# Shaping an antibody against a salmonid Ras-associating domain-containing protein

The target is a Ras-associating domain-containing protein from Salmonidae, possibly just one domain of it. Its site consists mainly of strands and loops, with a helix at one edge.

Target sequence: MLAGRSSKRQLFLLPGGIERHLKIKTCSVSLDAIEELCNEIGLHRLESMDEYAIFLVTHRGQNVRPLNKREYILDIATEAEPVDSNYSLWFRRVIWTQPLKFDNELCVTMHYNQV

Starting antibody Fv: VH: EVQLQESGPSLVKPSQTLSLTCSVTGDSITSEGWSWIRKFPGNKLEYMGYINSKGNTYYHPSLKSRISITRDTSKNQYYLQLNSVTTEDTATYYCASNGLYVWGAGTTVTVSS VL: DIVLTQSPATLSVTPGDSVSLSCRASQSVGLEVHWYQQKSHESPRLLIKYTKARASGIPSRFSGSGSGTDFTLSINSVETEDFGMYFCQQLSSFPFTFGGGTKLEIK

Every structure and binding outcome here is computed, and none is measured. Antibody residues are marked VH or VL and numbered sequentially along each chain. Each design mutates the parent sequence, meaning the best so far.

## Around target Gly16 and Gly17

Q: VH Tyr50 rests against target Gly17. Is phenylalanine in its place predicted to be affinity-enhancing, affinity-reducing or affinity-neutral?

A: About neutral in the prediction, so the parent sequence stays. The ring still meets Gly17, suggesting that the hydroxyl adds little in this pose.

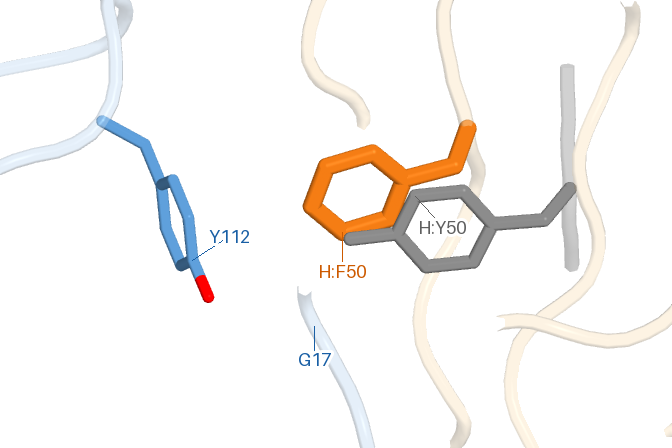
Phenylalanine (orange) in place of VH Tyr50 (gray), with target Gly17 and Tyr112 (blue). Here and below, any dashes link polar atoms that lie close in one sampled model; only those that persist from model to model count as bonds in the text.

Q: Take isoleucine in place of VH Gly33, tyrosine in place of VL Gly30 and tryptophan in place of VL Phe96. The glycines graze target Glu19 and Arg93 respectively, and the phenylalanine lies against Gly16. Does this design retain, exceed or fall short of the parent's predicted binding?

A: It falls far short, and the model cannot place it reliably. All three residues grow, so crowding is plausible, but none can be blamed individually.

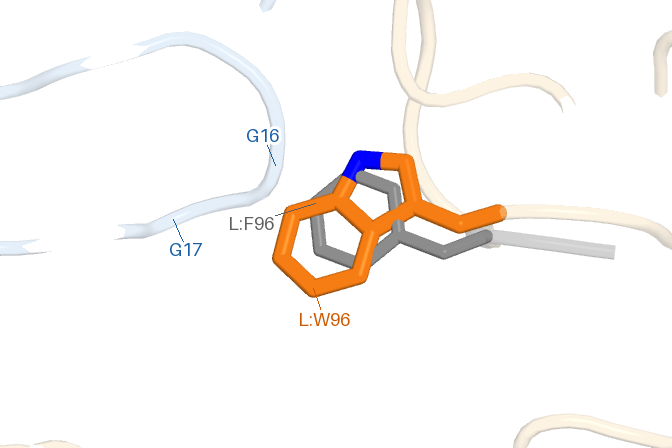
Tryptophan in place of VL Phe96, with target Gly16 and Gly17.

Q: VL Gly30 skims target Arg93, while VL Ala53 brushes Ile41 and Gly42. Would you keep or drop a design with tyrosine in place of Gly30 and phenylalanine in place of Ala53?

A: Drop it; predicted binding suffers badly, with no dependable pose. The tyrosine shared with the previous design is a suspect, though untested alone.

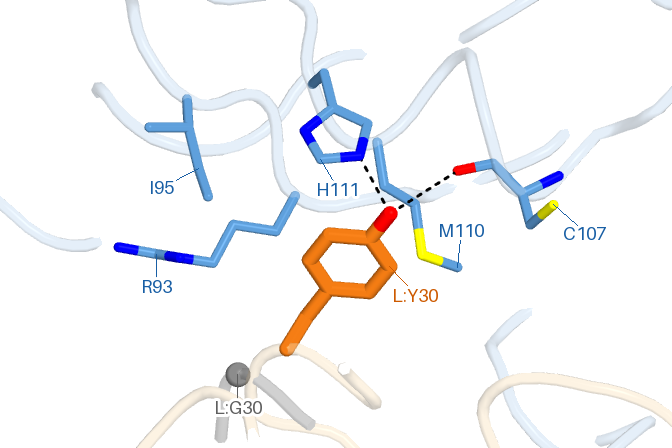
Tyrosine in place of VL Gly30, with target Arg93, Ile95 and Met110.

Q: VH Asn98 sits against target Gly17 and hydrogen-bonds to its backbone. What is your call on tyrosine in its place: keep, cut or indifferent?

A: Cut; modelled binding worsens sharply and the pose becomes uncertain. A large ring probably cannot fit where the short amide reaches the backbone.

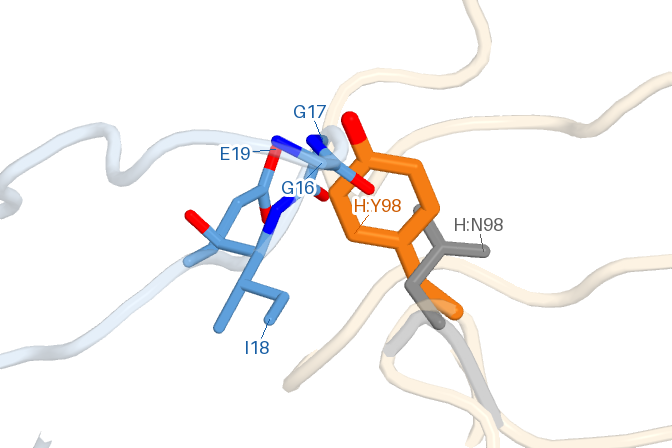
Tyrosine in place of VH Asn98, laid onto the earlier pose beside target Gly16 through Glu19.

Q: VL Phe94 has no stable partner, and VL Phe96 leans on target Gly16. How would you categorise glutamate in place of Phe94 together with tyrosine in place of Phe96?

A: As affinity-enhancing in the model, and this becomes the parent sequence. VL Glu94 also lacks a steady partner, while VL Tyr96 stays on Gly16, joined by VH Tyr50. However, VL Glu32 leaves target Pro15, and VL Tyr50 loses its Pro15 backbone bond and its Ile18 packing. These contacts do not readily explain the gain.

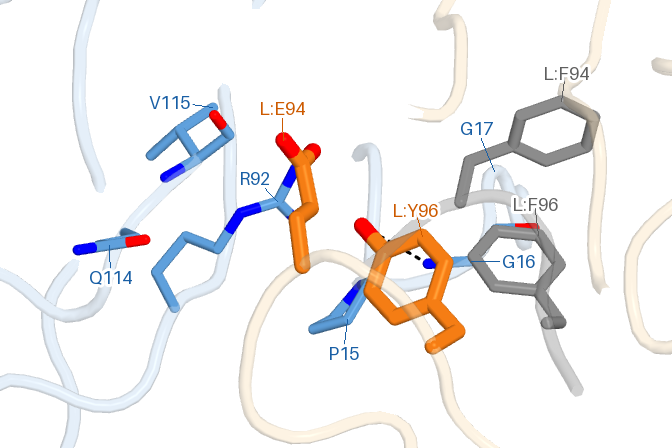
Glutamate and tyrosine in place of VL Phe94 and Phe96, with target Gly16, Gln114 and Val115.

Q: VH Tyr50 now covers target Gly16 and Gly17. Does lysine in its place retain, exceed or fall short of the parent's binding?

A: It roughly retains predicted binding, and the parent stands. The pose shifts, with lysine bonding to the Gly17 backbone and VH Asn98 moving to target Glu19. VH Asn56 loses its bond to target Asn86, so gains and losses may cancel.

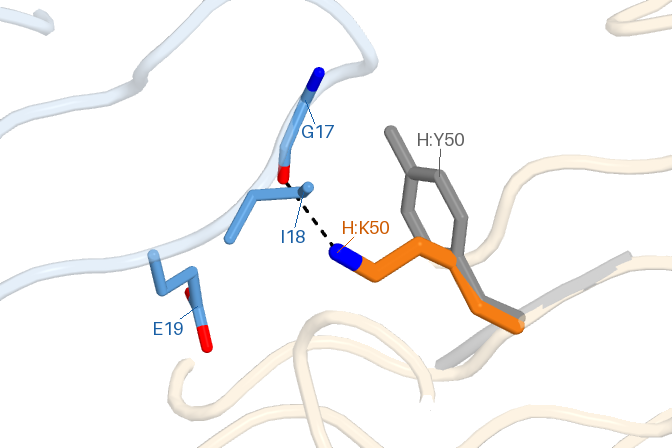
Lysine in place of VH Tyr50, with the old binder laid onto the new pose by target Gly17, Ile18 and Glu19.

## Target Pro15, Ile18 and Ile41

Q: VL Leu91 presses against target Pro15. Would you keep or drop serine in its place?

A: Drop it; expected binding suffers. Serine hardly reaches Pro15, so the loss probably reflects missing nonpolar bulk.

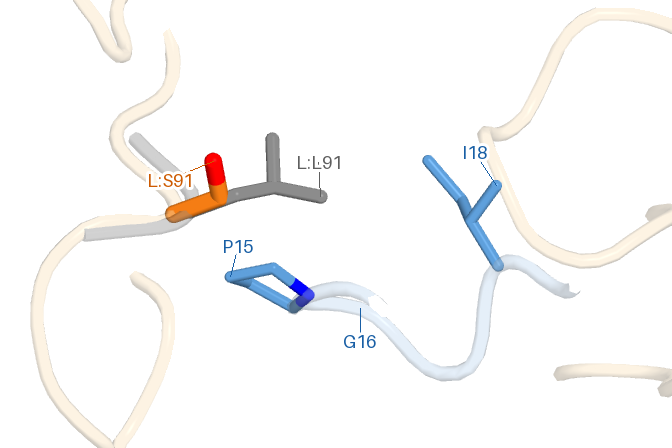
Serine in place of VL Leu91, with target Pro15, Gly16 and Ile18.

Q: VL Tyr50 lies against target Ile41. Phenylalanine in its place: keep, cut or indifferent?

A: Keep; predicted binding improves, giving a new parent sequence. The ring meets both Ile18 and Ile41. VH Tyr101 also packs against Ile18, VL Glu32 returns to Pro15, and VL Ser28 bonds to Arg93. Having lost its backbone partner earlier, the hydroxyl may have been a burden beside these nonpolar side chains.

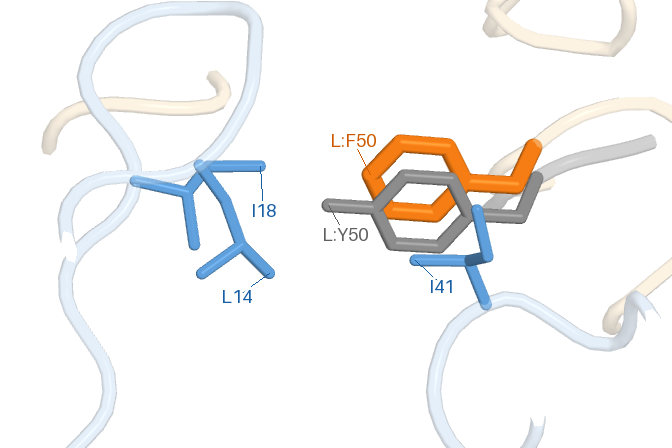
Phenylalanine in place of VL Tyr50, with target Leu14, Ile18 and Ile41.

## The strand through target Glu19 and Arg20

Q: VH Asn52 grazes target Glu19, VH Ser53 hydrogen-bonds to it, and VL Phe50 spans Ile18 and Ile41. How would you categorise lysine in place of Asn52, asparagine in place of Ser53 and isoleucine in place of Phe50, all together?

A: As strongly affinity-reducing in the prediction, with no trustworthy pose. Disturbed Glu19 bonding, the missing ring or both could be responsible.

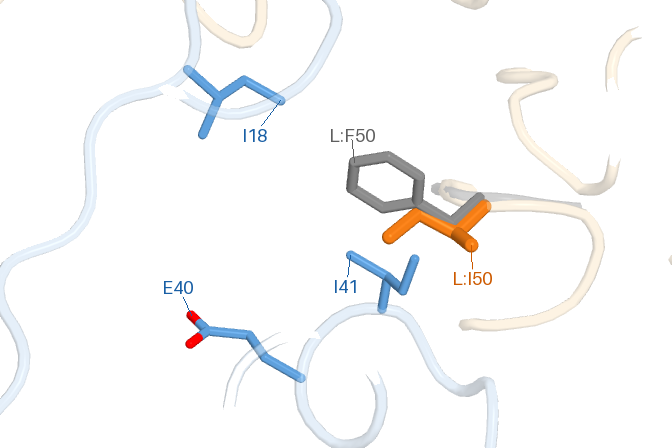
Isoleucine in place of VL Phe50, laid onto the earlier pose near target Ile18, Glu40 and Ile41.

Q: VH Tyr50 touches target Gly17, VH Tyr101 meets Ile18 and bonds to Arg20, and VL Ser92 bonds to Arg93. With phenylalanine in place of both tyrosines and glycine in place of Ser92, does binding match, exceed or fall short of the parent's?

A: Computed binding falls far short. Both rings keep their packing, but the pose shifts and those side-chain bonds to the arginines vanish. Their loss is a likely cause, apparently not offset by a new bond from the VH Gly99 backbone to Arg20.

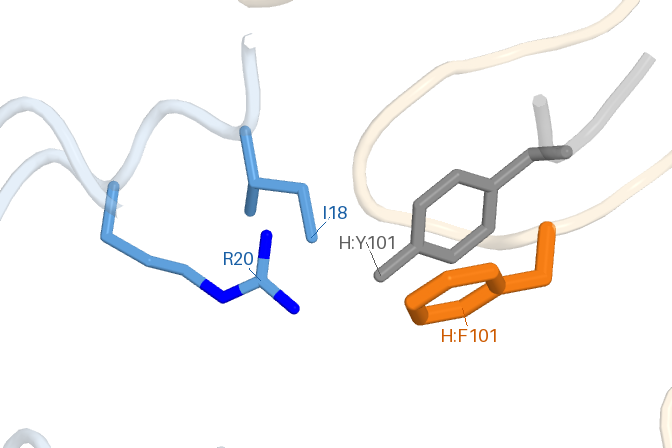
Phenylalanine in place of VH Tyr101, with target Ile18 and Arg20.

Q: In VH, Asn98 bonds to target Gly17, Gly99 skims Gly16 and Ile18, and Tyr101 engages Ile18 and Arg20. Would you keep or drop aspartate, glutamine and leucine in their respective places?

A: Drop them; predicted binding suffers heavily, and no convincing pose emerges. This loop may need both its hydrogen-bond donors and its compact glycine, but the effects cannot be separated.

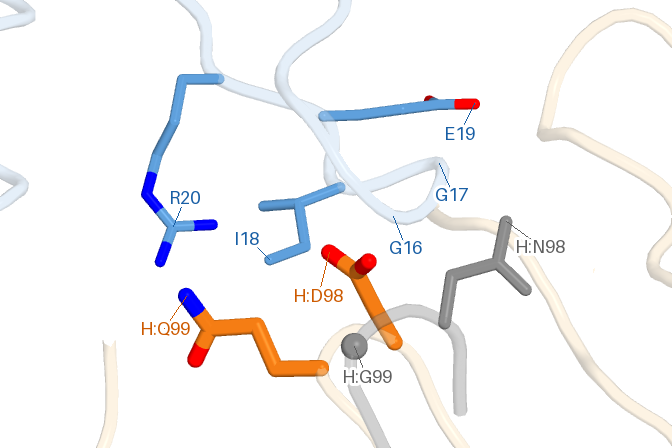
Aspartate and glutamine in place of VH Asn98 and Gly99, laid onto the earlier pose along target Gly16 through Arg20.

## Across the VL loops

Q: VL Val29 only brushes target Arg93. What is your call on aspartate in its place?

A: Cut; modelled binding worsens. The pose moves, adding a backbone hydrogen bond between the aspartate and target Asn113, and a salt bridge from VL Lys52 to target Glu51. Losing the VH bonds to target Asn86 and Tyr87 may outweigh these gains.

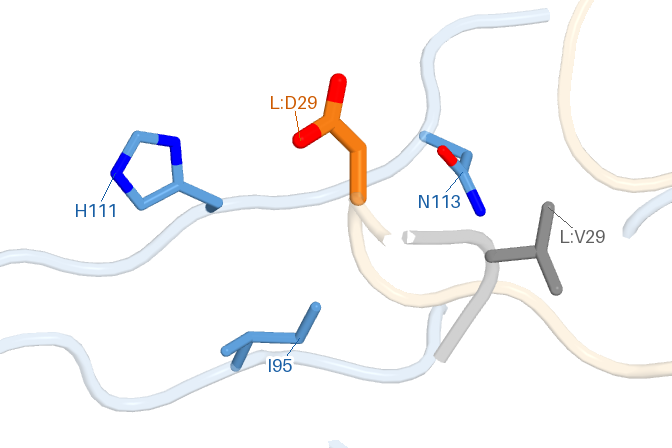
Aspartate in place of VL Val29, with the old binder laid onto the new pose near target Ile95, His111 and Asn113.

Q: VL Leu91 now contacts target Pro15 and Gly16. Does isoleucine in its place retain, exceed or fall short of the parent's binding?

A: It is predicted to retain about the same binding, so the parent stays. Isoleucine preserves both contacts, which, alongside the serine result, suggests that nonpolar bulk matters more than branching.

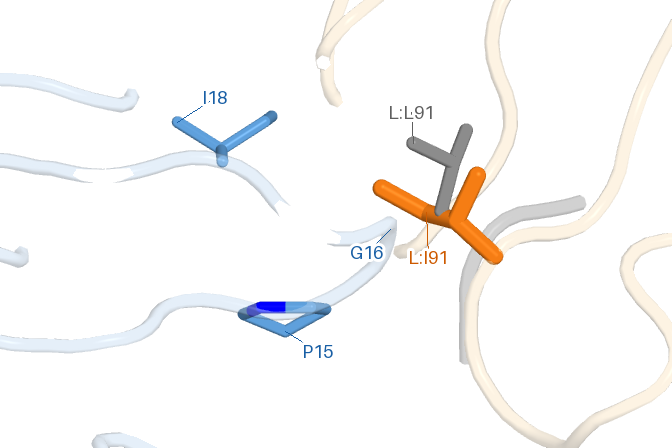
Isoleucine in place of VL Leu91, with target Pro15, Gly16 and Ile18.

Q: VH Gly33 grazes target Glu19, VL Phe50 covers Ile18 and Ile41, and VL Glu94 skims Val115. How would you categorise serine, tyrosine and proline in their respective places?

A: As affinity-reducing in the model. In a shifted pose, serine bonds to the target Gly17 backbone while VH Asn98 moves to Glu19. Proline scarcely reaches the target, and tyrosine loses Ile18. That fits the earlier preference for phenylalanine without isolating the cause.

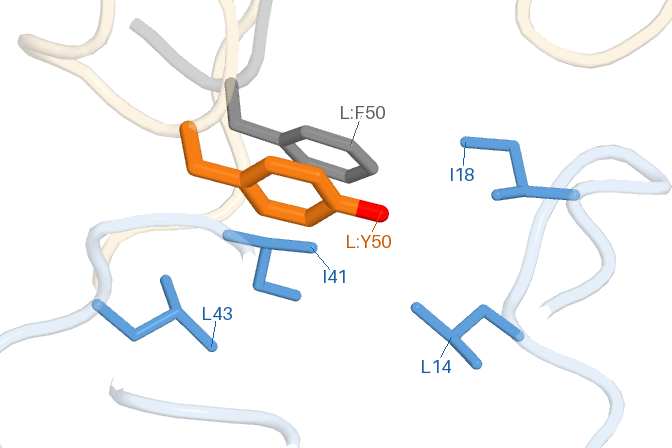
Tyrosine in place of VL Phe50, with target Leu14, Ile18, Ile41 and Leu43.

Q: In VL, Lys52 brushes target Gly42, Glu94 skims Val115, and Tyr96 rests on Gly16. Histidine, phenylalanine and leucine in their respective places: keep, cut or indifferent?

A: Keep; predicted binding improves. Histidine has no stable contact, leucine stays on Gly16, and phenylalanine meets target Glu105. The pose shifts, with VH Tyr50 bonding to Glu105 and VH Tyr58 settling against Trp90 and Glu105. The broader interface may explain the gain, though no single mutation can claim it.

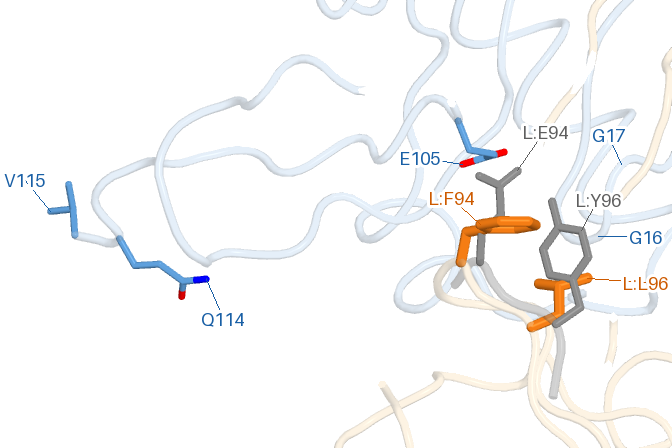
Phenylalanine and leucine in place of VL Glu94 and Tyr96, with target Gly16, Glu105 and Val115.

## The whole interface

This last design is the best overall, with far better predicted binding than the start and a moderately confident interface. Its net mutations are VL Phe50, His52 and Leu96.

Final sequence: VH: EVQLQESGPSLVKPSQTLSLTCSVTGDSITSEGWSWIRKFPGNKLEYMGYINSKGNTYYHPSLKSRISITRDTSKNQYYLQLNSVTTEDTATYYCASNGLYVWGAGTTVTVSS VL: DIVLTQSPATLSVTPGDSVSLSCRASQSVGLEVHWYQQKSHESPRLLIKFTHARASGIPSRFSGSGSGTDFTLSINSVETEDFGMYFCQQLSSFPLTFGGGTKLEIK

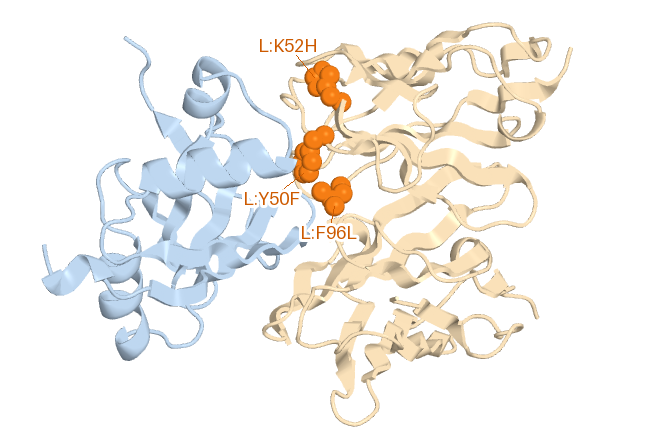
The final complex, with the target pale blue, the binder pale orange and side chains that differ from the start as orange spheres.

The predictions favor nonpolar packing from VL: phenylalanine at 50 against target Ile18 and Ile41, leucine or isoleucine at 91 against Pro15 and Gly16, and Phe94 with Leu96, in the combination tested, against Glu105 and Gly16.

They also favor preserving the hydrogen bonds from VH Asn98 to the target Gly17 backbone, VH Ser53 to Glu19, VH Tyr101 to Arg20 and VL Ser92 to Arg93, though only Asn98 is tested alone. VH Tyr50 tolerates substitution early on but ends up bonded to Glu105.

They disfavor a bulky ring at VH 98, a small polar residue at VL 91, aspartate at VL 29 and, less certainly, tyrosine at VL 30.